Mutating a nanobody against a bacterial release factor domain protein

The target is a bacterial prokaryotic-type class I peptide chain release factors domain-containing protein.

Target sequence: MPLDYYEQEQIRSQVDKILKNKNKLIKLIDKYIEYEFMTASKHGGQYLHTTKSKVKVKIKIDNLIKLITEDLNLPLTVNQKLSLKEKGRVINAISEDERAQLKNKEIARERLIEKIIQILDSLYPKPRIKELKEPLSAKEKRIKEKKIRSEIKTLRKKIS

Starting nanobody (VHH) binder, numbered sequentially along the chain: QVQLQESGGGLVQAGGSLRLSCAASGHTSSINIMGWFRQAPGKEREFVGAINWRGTFTSYADSVKDRFTISRDNAKNTVYLEMNNLKPEDTAVYYCAALSAENFGVRSPEEYAYWGQGTQVTVSS

This is the structural model for those sequences.
């Protein structure tokens, strides 16, 4: 049986909360990310060859899958896991835009989070965006959920 | 507001099984995620597992994977923790909790707005 519309809507609602709150998502990711500090080449001069101001931030694909399923409690199908693994063993972001390592660390982290946000958005697309009605109030969502529970109960009686 | 009430704790021998219940009441339509946590004496509160409110997706701490199962009875607004092959290190006070509507990190206790009182599980060696 395919997922019903309301289950897809609940999943997308949870994803939308994540996409709107980058600061909290960064905190969840910090335990999985690895840093590499390298000599920058962008700012010229021989002095830059000895300063490790370039920052690379990485997350292993296996840890991204763990983040999604375990920290965010979101489902991944076998095909979705395969799609993620096709991106490589790691997802990374780099910054050498600034002279200061600390600034490049922050920039690289933000770039990685934007890549993860794009991945989440593509994994859980909005169901029938063109046909979606206006967002329901909390009361309307409760009524809708009660209707779903009633319909499931009725279906169970029919097949028993 | 949401009220949570655990039950089902007790004493059990190692290798045994126990089922905890968490009944939710009040404004439950605002709940998206329910979690189970545990706290052994002298230790910090530890994530056990989580389930979405509709009951279709679960996640677990590595230490309890394949031994514990979280499920939900939608008709009773109740979440269950089925614990199998219990070990002495599972001894703890077990808490159910509801994630704040605006939060999404399920493994951190500070993300949860509502908590039950806890129920003691003791696993004898």
């Amino acid at each position: 049986m395919p997922l019903d519309y309301y289950e897809q809507e609940q999943i997308r609602s949870q994803v939308d909360k994540i996409l709107k709150n980058k600061n909290k998502l960064i905190k969840l990711i910090d335990k999985y990310i690895e840093y590499e500090f390298m000599t920058a080449s962008k700012h010229g001069g021989q002095y830059l060859h000895t300063t490790k101001s370039k920052v690379k931030v990485k997350i292993k694909i296996d840890n991204l899958i763990k983040l999604i399923t375990e920290d965010l409690n979101l489902p991944l199908t076998v095909n979705q896991k395969l799609s993620l693994k096709e991106k490589g063993r790691v997802i990374n972001a780099i910054s050498e835009d600034e002279r200061a390592q600390l600034k490049n660390k922050e920039i690289a982290r933000e770039r990685l989070i934007e890549k993860i946000i794009q991945i989440l958005d593509s994994l859980y697309p909005k169901p029938r965006i063109k046909e979606l009605k206006e967002p329901l109030s909390a009361k309307e969502k409760r009524i809708k959920e009660k209707k779903i529970r009633s319909e499931i109960k009725t279906l169970r009686k029919k097949i028993s | 507001q949401v009220q949570l009430q655990e039950s089902g704790g007790g004493l059990v021998q190692a290798g045994g099984s126990l089922r905890l219940s968490c009944a939710a009441s009040g404004h439950t339509s605002s709940i998206n995620i329910m979690g189970w946590f545990r706290q052994a004496p002298g230790k910090e509160r530890e994530f056990v597992g989580a389930i979405n409110w509709r009951g279709t997706f679960t996640s677990y701490a590595d230490s309890v994977k394949d031994r514990f199962t979280i499920s939900r009875d939608n008709a009773k607004n109740t979440v269950y923790l089925e614990m199998n092959n219990l070990k002495p290190e599972d001894t703890a006070v077990y808490y159910c909790a509801a994630l704040s509507a605006e939060n999404f990190g399920v493994r951190s206790p500070e993300e949860y707005a509502y908590w039950g009182q806890g129920t003691q599980v003791t696993v004898s060696s």

Every structure and binding outcome described here is computed rather than measured.

Step 1. What happens when the binder's CDR2 loop takes the mutation R54→K?

Prediction: The mutation is expected to reduce affinity greatly. R54 forms a salt bridge with target D4 and lies against target Q10, whereas the lysine variant cannot be placed reliably on the target. Lysine keeps the positive charge, so arginine's longer reach or flat guanidinium group probably matters. The starting design stays.

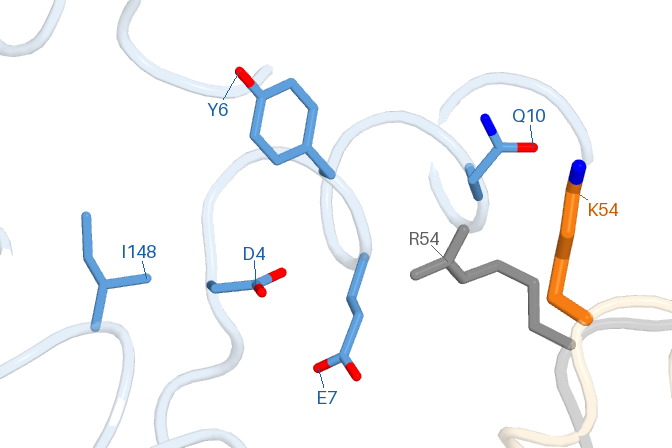
R54→K near target D4, Y6, E7 and Q10, with the old side chain in gray, the new one in orange and target residues in blue. The close-ups each come from a single predicted structure, whose polar contacts are dashed; the text goes by what most predictions agree on, which may be fewer bonds.

Step 2. How does F104→Y, in the binder's CDR3, compare with the starting design?

Prediction: It is strongly disfavored by the calculation. F104 nestles among target I18, L25, L28 and L72, and also meets K17, N21 and K24. With tyrosine, no dependable complex emerges. The added hydroxyl may be hard to accommodate in this largely nonpolar pocket, where it would have to shed water. F104 is kept.

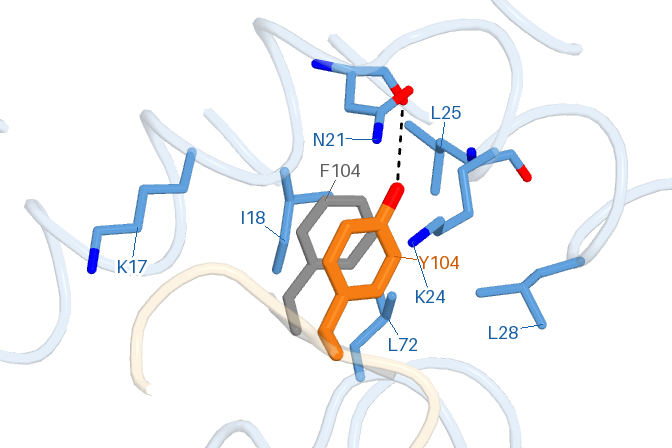
F104→Y with target K17, I18, N21, K24, L25, L28 and L72.

Step 3. What is the effect of T56→R in the binder's CDR2?

Prediction: It is predicted to improve binding. T56 touches target E7 and hydrogen bonds to it. Arginine forms a salt bridge with the same glutamate, and the binder shifts on the target. Pairing the acid with a full positive charge plausibly explains the gain. This variant becomes the best design so far.

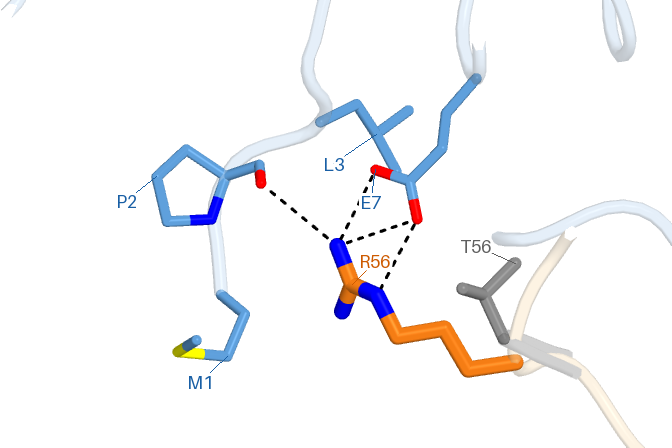
T56→R beside target M1, P2, L3 and E7.

Step 4. With R56 in place, how does the binder respond to S59→F in CDR2?

Prediction: The change is computed to be highly unfavorable. In the best design so far, S59 only grazes target T69, E70 and N73, yet phenylalanine leaves the binder without a credible placement. A residue with little contact may still have little room around it. Serine stays.

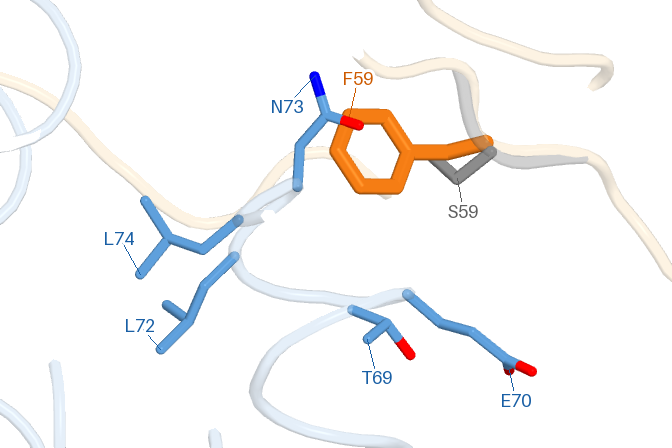
S59→F laid onto the earlier design's pose, near target T69, E70, L72, N73 and L74.

Step 5. What does N103→Y do in the binder's CDR3?

Prediction: It is predicted to impair binding severely. N103 hydrogen bonds to target K24, at the edge of the pocket holding binder F104. The tyrosine variant's position is too uncertain to show new contacts, but a long aromatic side chain is unlikely to reproduce the short amide's geometry. The mutation is dropped.

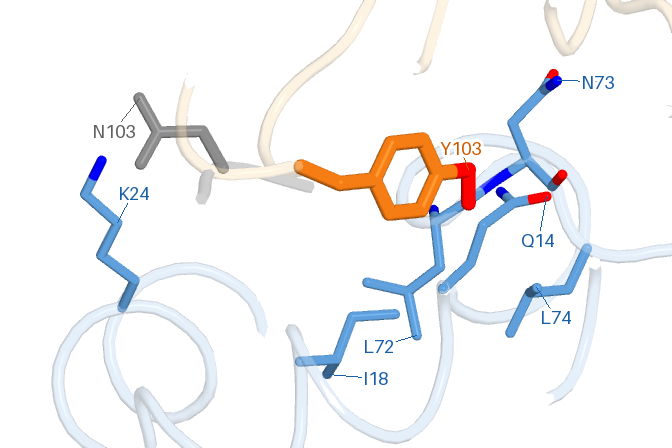
N103→Y with target Q14, I18, K24 and L72.

Step 6. How does the design fare with F57→D in the binder's CDR2?

Prediction: A large loss of affinity is expected. F57 rests against target L3 and P75, and its backbone hydrogen bonds to target N73. Aspartate yields no convincing complex, presumably because a small, charged group cannot cover those nonpolar side chains as a ring does. F57 remains.

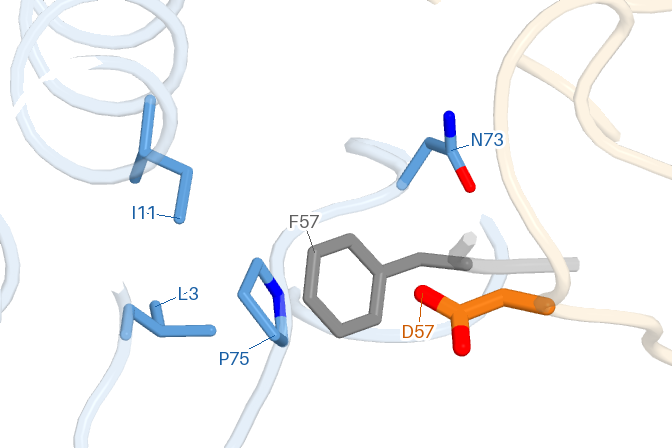
F57→D near target L3, I11, N73 and P75.

Step 7. What follows from F104→D in the binder's CDR3?

Prediction: The calculation strongly disfavors it. Phenylalanine's contacts with target I18, N21, K24, L25, L28 and L72 disappear, and the binder is modelled in a different pose. There D104 touches target A93 and I94, hydrogen bonds with N92 and the I94 backbone, and forms a salt bridge with K115. The move suggests that the ring anchors the binder at its original site, so F104 is retained.

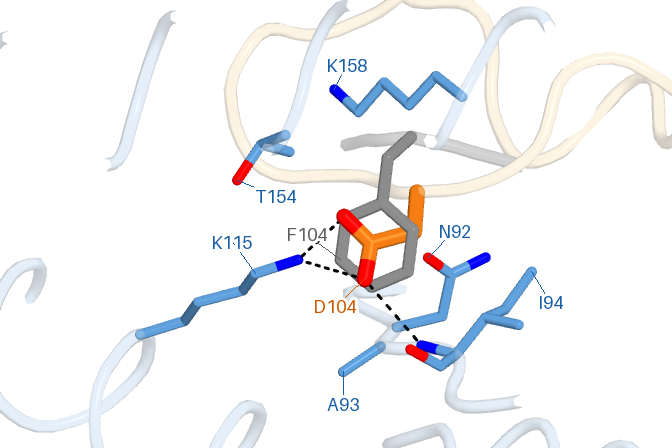
F104→D with the old binder laid onto the new pose, near target N92, A93, I94 and K115.

Step 8. What happens with R56→M in the binder's CDR2?

Prediction: Binding is predicted to be greatly impaired. Methionine is long and flexible like arginine, but cannot form the salt bridge with target E7, and the variant finds no well-defined pose. Both threonine and arginine offer E7 a polar partner, which suggests that length alone is not enough. R56 stays.

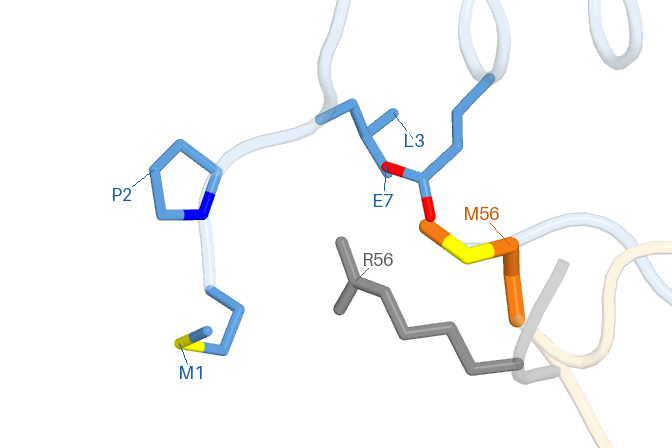
R56→M laid onto the earlier design's pose, beside target M1, P2, L3 and E7.

Step 9. How does F57→L, in the binder's CDR2, compare with the best design so far?

Prediction: It is computed to be unfavorable. Leucine still meets target P75, but loses the contact with target L3 and the backbone hydrogen bond to N73. Binder R107 also loses its hydrogen bond to the backbone of target E70. A smaller nonpolar side chain appears to do only part of the ring's work, and it is not adopted.

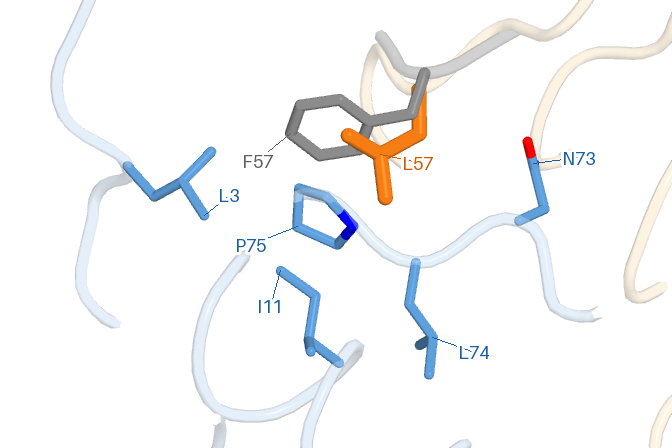
F57→L with target L3, I11, N73, L74 and P75.

Step 10. What is the outcome of S59→L in the binder's CDR2?

Prediction: It is expected to reduce affinity sharply. Serine sits lightly against target T69, E70 and N73, and with leucine the complex is no longer modelled with confidence. Since phenylalanine behaves alike, the likely cause is nonpolar bulk, loss of the hydroxyl, or both. S59 is kept.

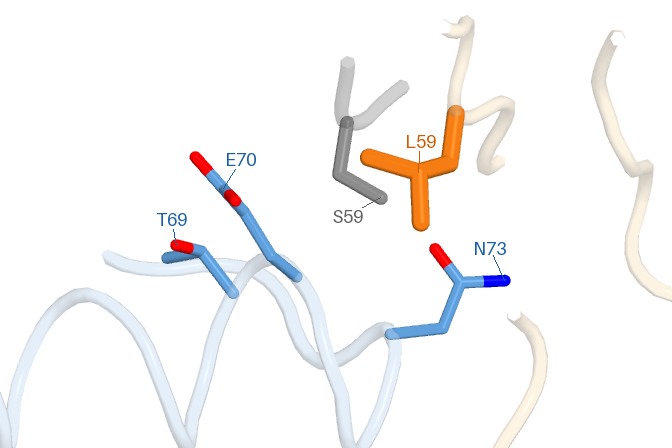
S59→L beside target T69, E70 and N73.

Step 11. What does F104→Y do in CDR3 now that the binder carries R56?

Prediction: It is again computed to be highly unfavorable. In the shifted pose, F104 still lies among target I18, N21, K24, L25, L28 and L72, and tyrosine again gives no trustworthy arrangement. The same result in two backgrounds supports the inference that this pocket suits a purely nonpolar ring. Phenylalanine remains.

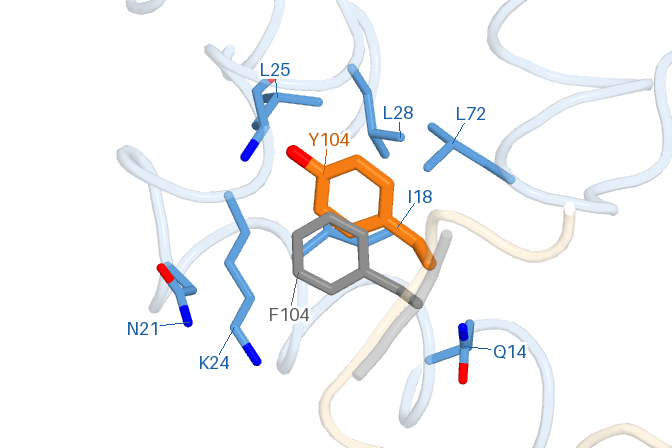
F104→Y laid onto the earlier design's pose, among target I18, N21, K24, L25, L28 and L72.

Step 12. How does the binder respond to V106→R in CDR3?

Prediction: The mutation is heavily disfavored by the calculation. V106 touches target D71 and N73, and its main chain hydrogen bonds to that of D71. Although arginine could in principle pair with this aspartate, the variant has no reliable placement. Its size may prevent the two backbones from approaching closely. Valine stays.

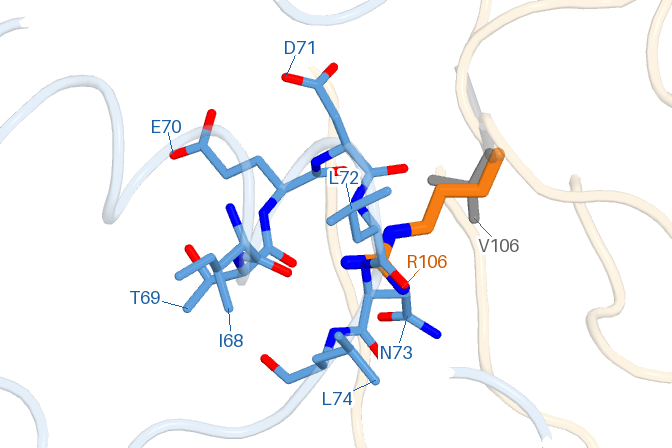
V106→R laid onto the earlier design's pose, near target E70, D71, L72 and N73.

Step 13. What comes of F57→Y in the binder's CDR2?

Prediction: It is predicted to impair binding. Tyrosine keeps the contact with target P75, gives up L3, lies against T69, N73 and L74, and hydrogen bonds to the T69 backbone. Elsewhere, binder R56 loses its salt bridge with target E7, and binder R107 its hydrogen bond to the target E70 backbone. These losses seem to outweigh the local gains, and F57 is retained.

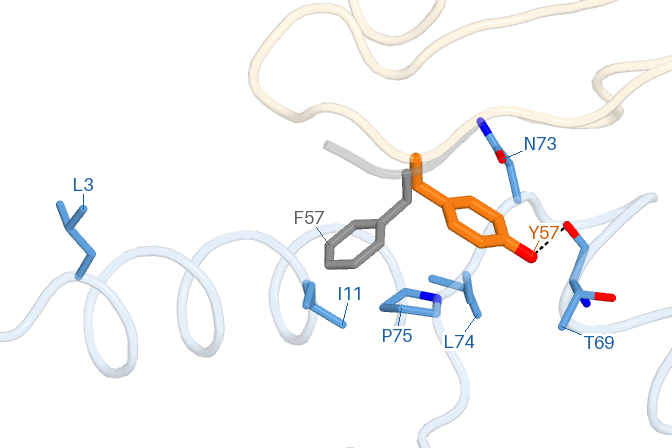
F57→Y with target L3, T69, N73, L74 and P75.

Step 14. What is the effect of G105→A in the binder's CDR3?

Prediction: It is expected to enhance affinity. Glycine scarcely reaches target L28 and D71, while alanine settles against L28. Binder N32 and N52 gain hydrogen bonds to target Q10, although binder V106 no longer packs against target D71. The methyl group may extend the nonpolar contact beside binder F104, or steady the loop. A105 joins R56 in the best design so far.

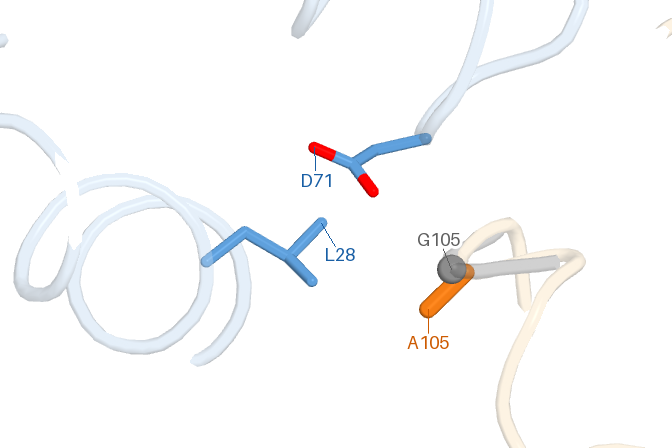
G105→A beside target L28 and D71.

Step 15. How does this design fare with M34→I in the binder's CDR1?

Prediction: The change is favored by the calculation. Neither residue makes a lasting contact with the target, so direct contacts do not explain the result. Elsewhere, binder N52 trades target Q10 for hydrogen bonds to Q14 and N73, and binder F57 trades target L3 for T69. Isoleucine may adjust the loops through packing within the nanobody. I34 is carried forward with R56 and A105.

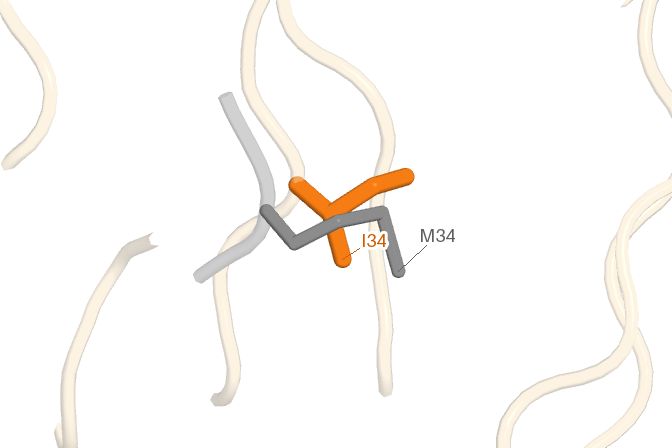
M34→I, with no target residue close enough to be drawn.

Step 16. What happens with A50→R in the binder's CDR2?

Prediction: It is predicted to impair binding severely. A50 makes only glancing contact with target N73, and the arginine variant cannot be positioned with any certainty. Several binder residues already gather around N73, so a long, charged side chain may crowd them. Alanine is kept.

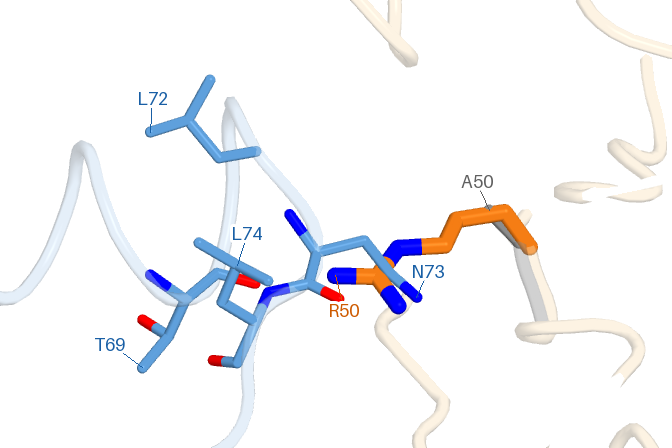
A50→R laid onto the earlier design's pose, near target T69, L72, N73 and L74.

Step 17. How does A105→Y, in the binder's CDR3, compare with the best design so far?

Prediction: It is expected to reduce affinity. Tyrosine keeps alanine's contact with target L28, reaches D71 and hydrogen bonds to K31, but the pose shifts. Binder I33, F57 and S59 gain contacts, while binder N52 loses its hydrogen bonds to target Q14 and N73, and F57 leaves target T69. Making room for the ring apparently costs more than it returns. A105 stays.

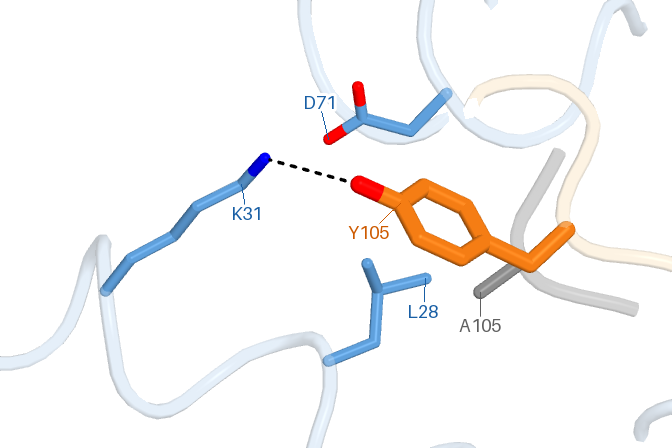
A105→Y with target L28, K31 and D71.

Step 18. What does R107→L do in the binder's CDR3?

Prediction: It is computed to be highly unfavorable. R107 lies along target E70, forming a salt bridge with it and a hydrogen bond to its backbone. Leucine merely touches target D71. The binder shifts and gains some packing, but loses hydrogen bonds from its N32 and R54 to target Q10, and from its N52 to target N73. The charge pair probably helps set the binder's orientation, and R107 is retained.

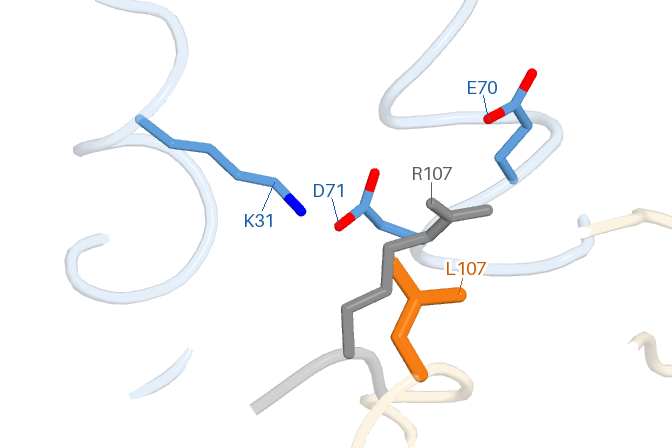
R107→L near target K31, E70 and D71.

The best design overall carries M34→I, T56→R and G105→A. It is predicted to bind far better than the starting nanobody, with moderate confidence in the modelled interface.

Final sequence: QVQLQESGGGLVQAGGSLRLSCAASGHTSSINIIGWFRQAPGKEREFVGAINWRGRFTSYADSVKDRFTISRDNAKNTVYLEMNNLKPEDTAVYYCAALSAENFAVRSPEEYAYWGQGTQVTVSS

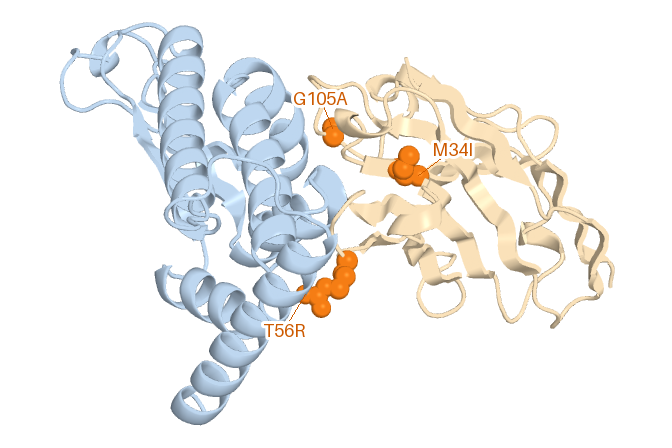
The whole final complex, with the target in pale blue, the binder in pale orange and side chains that differ from the start as orange spheres.

Against this target, the predictions favor a nonpolar anchor supported by charge pairs. Binder position 104 does best with phenylalanine in the pocket lined by target I18, L25, L28 and L72, with alanine at 105 meeting L28. Phenylalanine is also preferred at binder position 57, against target P75 and its neighbors. Arginines at binder positions 56 and 107 pair with target E7 and E70, and arginine is favored over lysine at 54, beside target Q10.

The favored design also keeps compact residues where hydrogen bonds form: binder N103 at target K24, binder V106 at the target D71 backbone, and binder N52 and S59 at target N73. Isoleucine at binder position 34 seems to help indirectly. The predictions argue against bulky replacements at binder positions 50, 59, 103, 105 and 106, against nonpolar replacements at 56 and 107, and against a hydroxyl or a negative charge at 57 or 104. New local contacts are best weighed against what the rest of the modelled interface loses.